Mutations in an antibody Fv modelled against a Formosa lipocalin-like protein

The site considered here, on a lipocalin-like domain-containing protein from Formosa, posed a problem of mixed chemistry. Its strands, helix and loops placed tyrosines and aliphatic side chains among several glutamates and an arginine, so a binder had to cover nonpolar surface while accommodating charges that are costly to remove from water.

Target sequence: MKHLFIILIAVICFSCNSDDDGARNTTFHTPTWIQGTWYVQGSTNLSGVKFTTDDFCEIESGTETCYKNIADQSNGYIFVDEDIISDTEYEFELEYEGEPGVEREVEFHFRKISETQMVSIEDGIERVTYTKQ

Starting Fv: VH: DVQLQESGPSLVKPSQTLSLTCSVTGDSITNGDWSWIRKFPGNRLEYMGYVDKDGDTFYNPSLKSRISITRDTSKNQYYLDLNSVTTEDTATYYCANEAFDYWGQGTLVTVSA VL: DIVLTQSPATLSVTPGNSVSLSCRASQSVLDALHWYQQKSHESPRLLIKYADERLSGIPSRFSGSGSGTDFTLSINSVETEDFGMYFCQQDLVHPYTFGGGTKLEIK

All structures and binding outcomes came from a structure prediction model, and none was measured experimentally. Numbering is sequential along each chain. Binder residues carry VH or VL, and all others belong to the target.

The first design introduced VL Y50->E in CDR-L2, where the tyrosine lay against G98 and R104. This was predicted to be very harmful, and the starting Fv remained the running best. The variant could not be placed reliably on the target. Although glutamate can pair with arginine, it apparently could not replace the broad surface of the ring.

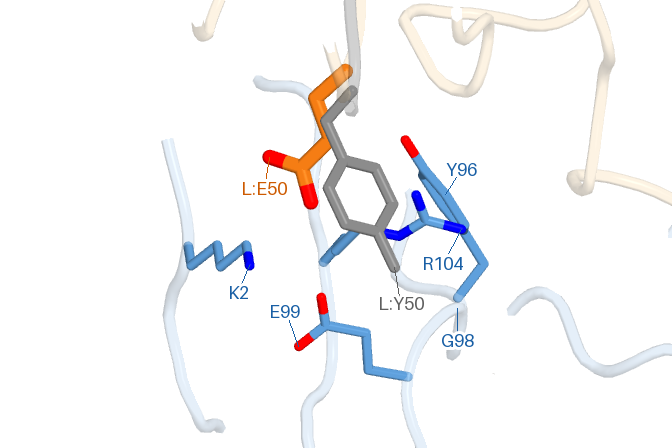
VL Y50->E near Y96, G98, E99 and R104, with the old side chain in gray, the new one in orange and target residues in blue. In every panel, a dashed line is a polar contact in that particular model; a bond that most other predictions lack is treated as absent in the text.

VL L92->S replaced a CDR-L3 leucine that rested on I78 and Y96. The mutation was expected to hurt severely and was dropped. No dependable binding mode emerged, perhaps because a small polar residue left this nonpolar patch uncovered.

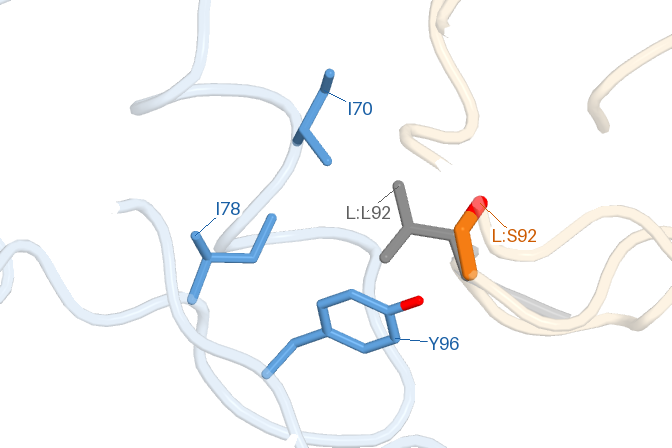
VL L92->S, laid onto the earlier design's pose, beside I70, I78 and Y96.

VL D91->S altered the neighboring aspartate, which had no consistent contact with the target. It was predicted to be helpful, and this design became the running best. The serine only grazed N75, while the Fv shifted and VL Q27 left T65. Removing a negative charge near an acidic surface may have mattered more than any direct contact.

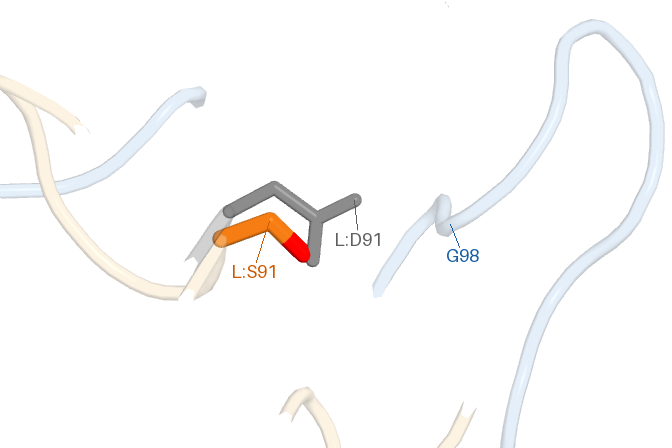
VL D91->S, shown with G98.

VH F58->Y added a hydroxyl to a CDR-H2 ring that lacked a steady partner on the target. Predicted to be harmless but no improvement, it was not kept. The tyrosine found no partner either. As the pose moved, VL S28 gained a backbone hydrogen bond to T65 and VL Y96 lost its hold on N75.

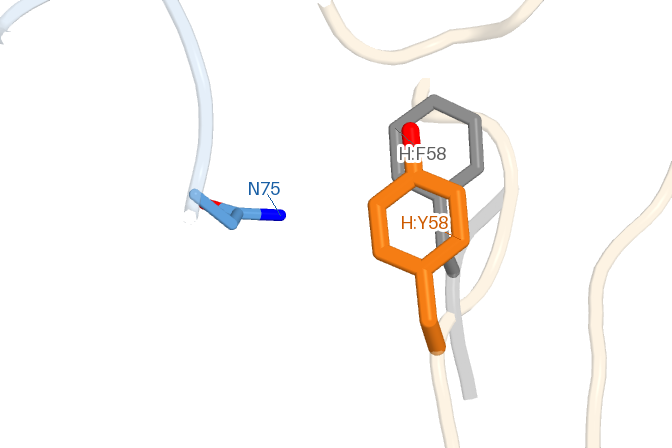
VH F58->Y, shown with N75.

VL L92->F enlarged a leucine that by now only brushed I70, S74, N75 and I78. It was expected to help and was carried forward. In a shifted pose, the phenylalanine nestled against Y67, I70, I78 and Y96, and VH D33 reached P100. The ring probably filled a hydrophobic patch that leucine covered partly and serine could not.

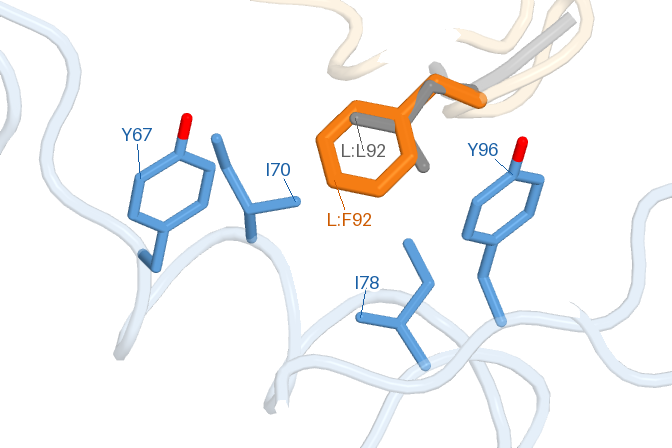
VL L92->F among Y67, I70, I78 and Y96.

VL S91->L replaced the recently introduced serine, then in glancing contact with G98. The change was predicted to be neutral, so serine stayed. Leucine made only marginal contact with Y96. That two such different uncharged residues performed alike suggested that the earlier gain came from losing the aspartate.

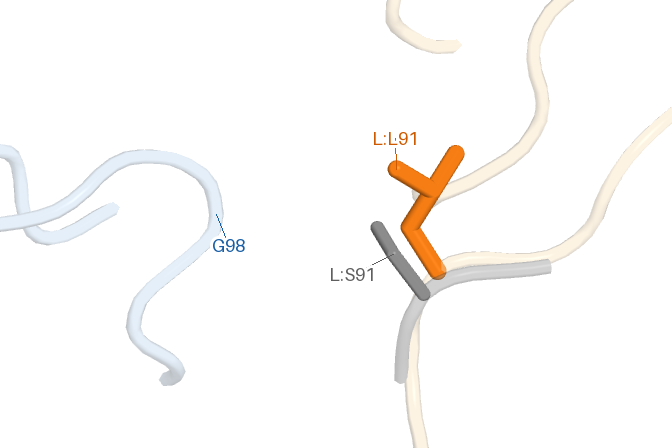
VL S91->L beside G98.

VL Y50->L exchanged a tyrosine that now lay against Y96, G98, E99 and R104 and hydrogen-bonded to the backbone of G98 and E99, while its own backbone bonded to K2. This was predicted to be harmful and was discarded. Leucine retained only the packing against G98 and R104. It was less damaging than glutamate had been, but presumably offered less surface than a flat ring.

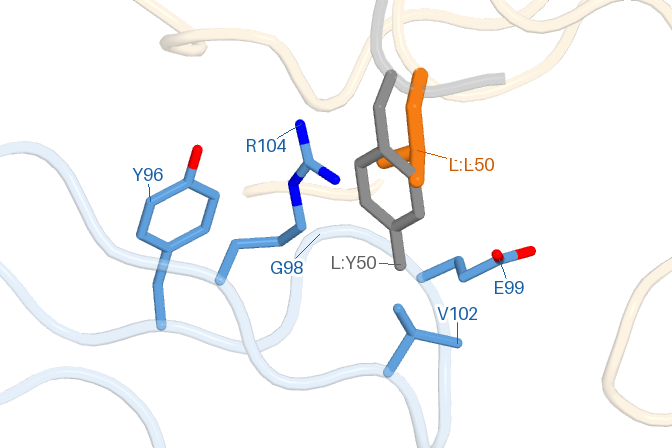
VL Y50->L with Y96, G98, E99, V102 and R104.

VL L30->H changed a CDR-L1 leucine seated among Y67, L94, Y96 and V106. It was expected to hurt greatly, and leucine was retained. No trustworthy complex was obtained, plausibly because the polar imidazole was poorly suited to burial in this hydrophobic cluster.

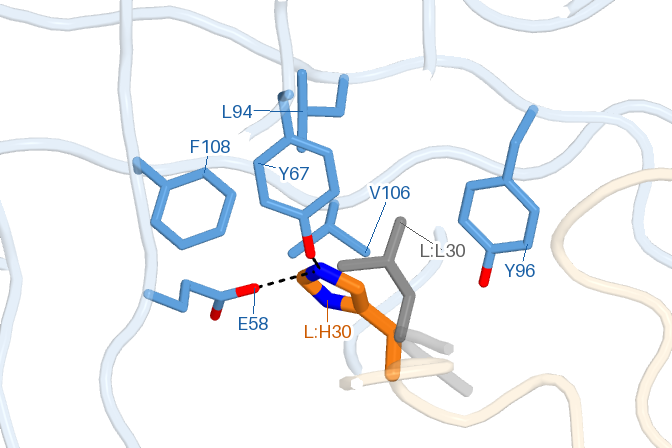
VL L30->H with Y67, L94, Y96, V106 and F108.

VH D33->A trimmed a CDR-H1 aspartate that leaned on P100. The mutation was predicted to be helpful and entered the running best. Alanine preserved the contact, and VH Y50 gained packing against E97 and P100 and a hydrogen bond to E97, although the salt bridge from VL K49 to E99 was lost. A methyl group likely suited a proline near glutamates better than a carboxylate did.

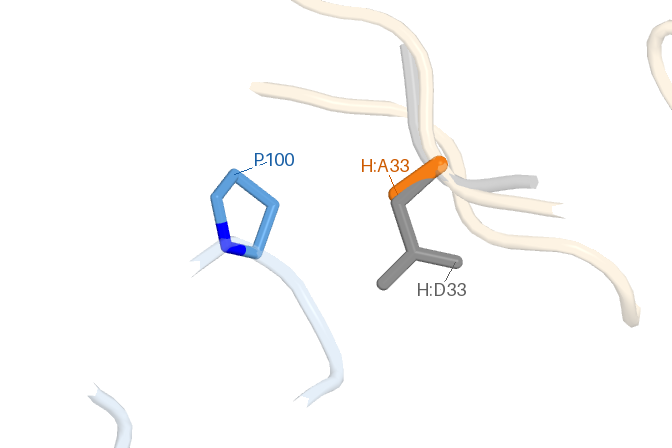
VH D33->A beside P100, with the old binder laid onto the new pose.

The next design combined VL L30->V with VL Y50->F. The leucine touched Y67, L94, Y96 and V106, while the tyrosine covered Y96, G98 and R104 and hydrogen-bonded to the G98 backbone. The pair was predicted to be harmless, without benefit, and was not adopted. Valine lost only L94, phenylalanine kept the packing without the hydrogen bond, and VL F92 parted from I70. Preserving the aliphatic and aromatic character of the two positions seemed sufficient.

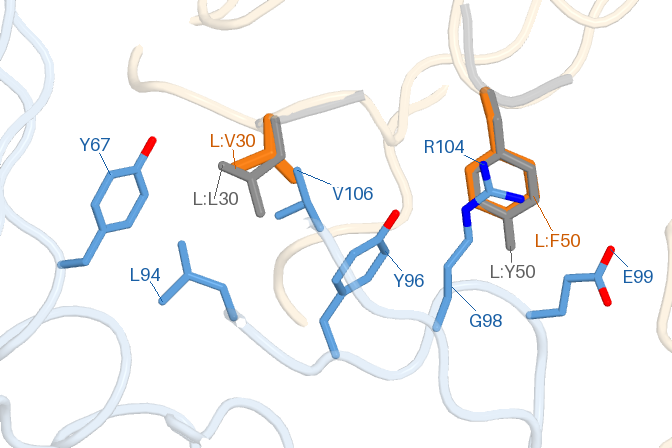
VL L30->V and VL Y50->F with Y67, L94, Y96, G98, R104 and V106.

VL H94->R replaced a CDR-L3 histidine that lay against Y77 and hydrogen-bonded to E97. It was expected neither to help nor to hurt, and histidine stayed. Arginine still met Y77, formed a salt bridge with E97 and bonded to its backbone. However, VH Y50 lost its contacts with E97, so one interaction may simply have been traded for another.

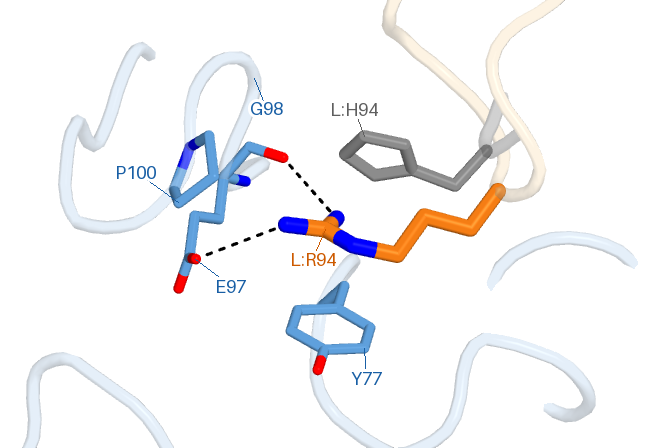
VL H94->R with Y77, E97, G98 and P100.

VH E98->G and VL A32->G were made together. The CDR-H3 glutamate touched V102 and sat close to the similarly charged E99, while the CDR-L1 alanine rested on Y96. The pair was predicted to be helpful, and both were carried forward. VH G98 only skimmed E99 and P100, the VL G32 backbone hydrogen-bonded to Y96, and VL Y50 lost its bond to the target's G98. Relief of repulsion or the new backbone bond could have contributed, but neither mutation was tested alone.

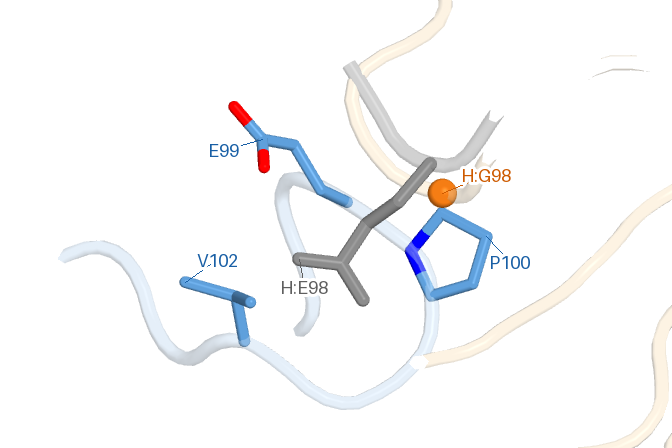
VH E98->G near E99, P100 and V102.

VH F100->Y and VL F92->Y added hydroxyls to two rings, the first lying on P100 and the second on Y67, I70, I78 and Y96. This design was expected to hurt and was set aside. Both tyrosines kept the same partners, although VL T69 lost a hydrogen bond to E60. Burying a hydroxyl may have been costly, but the contacts did not establish the cause or which mutation was responsible.

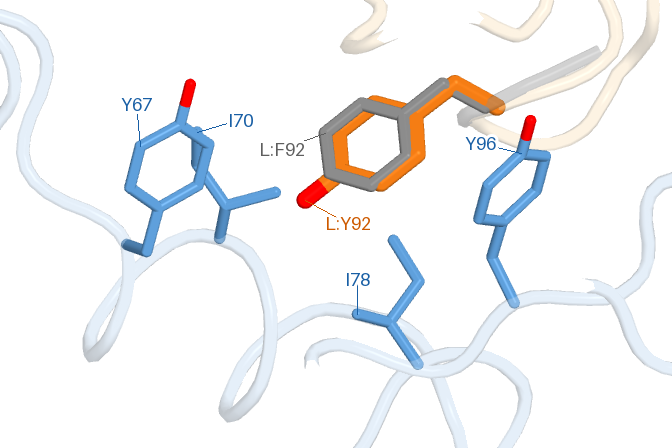
VL F92->Y among Y67, I70, I78 and Y96.

VL Y50->F was then made alone, at a tyrosine that contacted Y96, G98 and R104. It was predicted to be harmless, and the running best was unchanged. Phenylalanine met the same residues, which implied that the ring mattered here and the hydroxyl was dispensable.

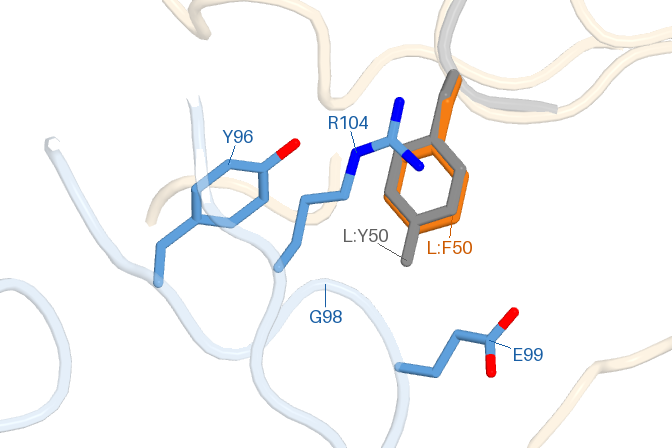
VL Y50->F with Y96, G98, E99 and R104, the old binder laid onto the new pose.

VL H94->R was revisited with the two glycines in place and the histidine still engaging Y77 and E97. The predicted effect was again neutral, and the mutation was left out. Arginine formed a salt bridge with E97 and bonded to the backbone of E97 and G98. Meanwhile VH Y50 lost E97 and VH F58 lost Y77, possibly cancelling the gain.

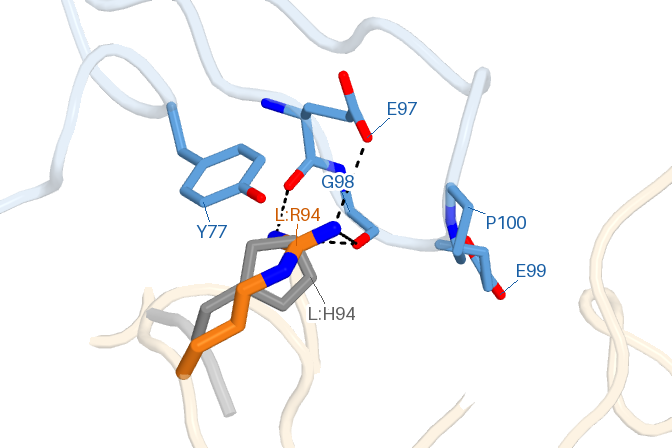
VL H94->R with Y77, E97, G98, E99 and P100.

VH A99->G was paired with VL S28->E. The alanine scarcely reached E99, while the serine touched T65 and Y67 and hydrogen-bonded to the latter. Together they were expected to make little difference and were not retained. Glycine remained at the fringe of E99. Glutamate kept the packing but lost the hydrogen bond and approached the negative E58. Elsewhere VL T69 lost its bond to E60, but a restored salt bridge from VL K49 to E99 may have offset these costs.

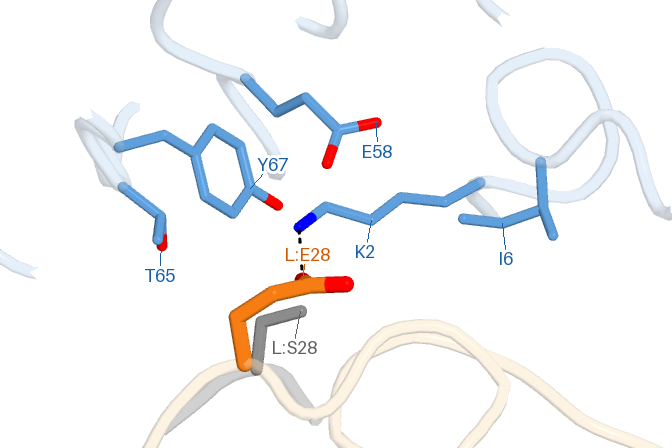
VL S28->E near E58, T65 and Y67, with the old binder laid onto the new pose.

The best design overall carried VH D33->A, VH E98->G, VL A32->G, VL D91->S and VL L92->F. It was predicted to be far better than the starting Fv, and its interface was modelled with confidence.

Final Fv: VH: DVQLQESGPSLVKPSQTLSLTCSVTGDSITNGAWSWIRKFPGNRLEYMGYVDKDGDTFYNPSLKSRISITRDTSKNQYYLDLNSVTTEDTATYYCANGAFDYWGQGTLVTVSA VL: DIVLTQSPATLSVTPGNSVSLSCRASQSVLDGLHWYQQKSHESPRLLIKYADERLSGIPSRFSGSGSGTDFTLSINSVETEDFGMYFCQQSFVHPYTFGGGTKLEIK

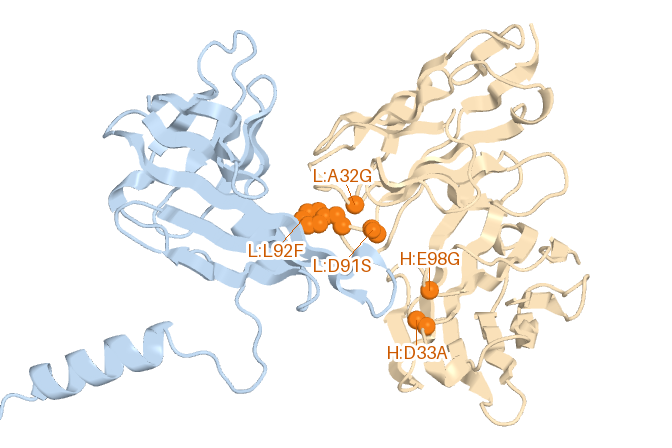
The whole final complex, with the target in pale blue, the binder in pale orange and side chains that differ from the start as orange spheres.

Taken together, the predictions favored three nonpolar anchors around the target's Y96. These were leucine or valine at VL 30 against Y67 and V106, tyrosine or phenylalanine at VL 50 over G98 and R104, and phenylalanine at VL 92 against Y67, I70 and I78. VH A33, VH Y50, VH F100 and VL Y96 gathered around P100. Polar contacts completed the modelled interface: VL H94, where arginine served equally well, joined VH Y50 in bonding to E97, and the untested VL D31 and VL E53 formed salt bridges with R104.

Facing the acidic stretch from E97 to P100, the predictions preferred uncharged residues to carboxylates at VL 91, VH 33 and possibly VH 98, whose glycine was assessed only alongside VL G32. They disfavored glutamate or leucine at VL 50, histidine at VL 30, serine at VL 92, and the combination of tyrosines at VL 92 and VH 100. Added salt bridges brought no predicted advantage when other contacts were lost in exchange.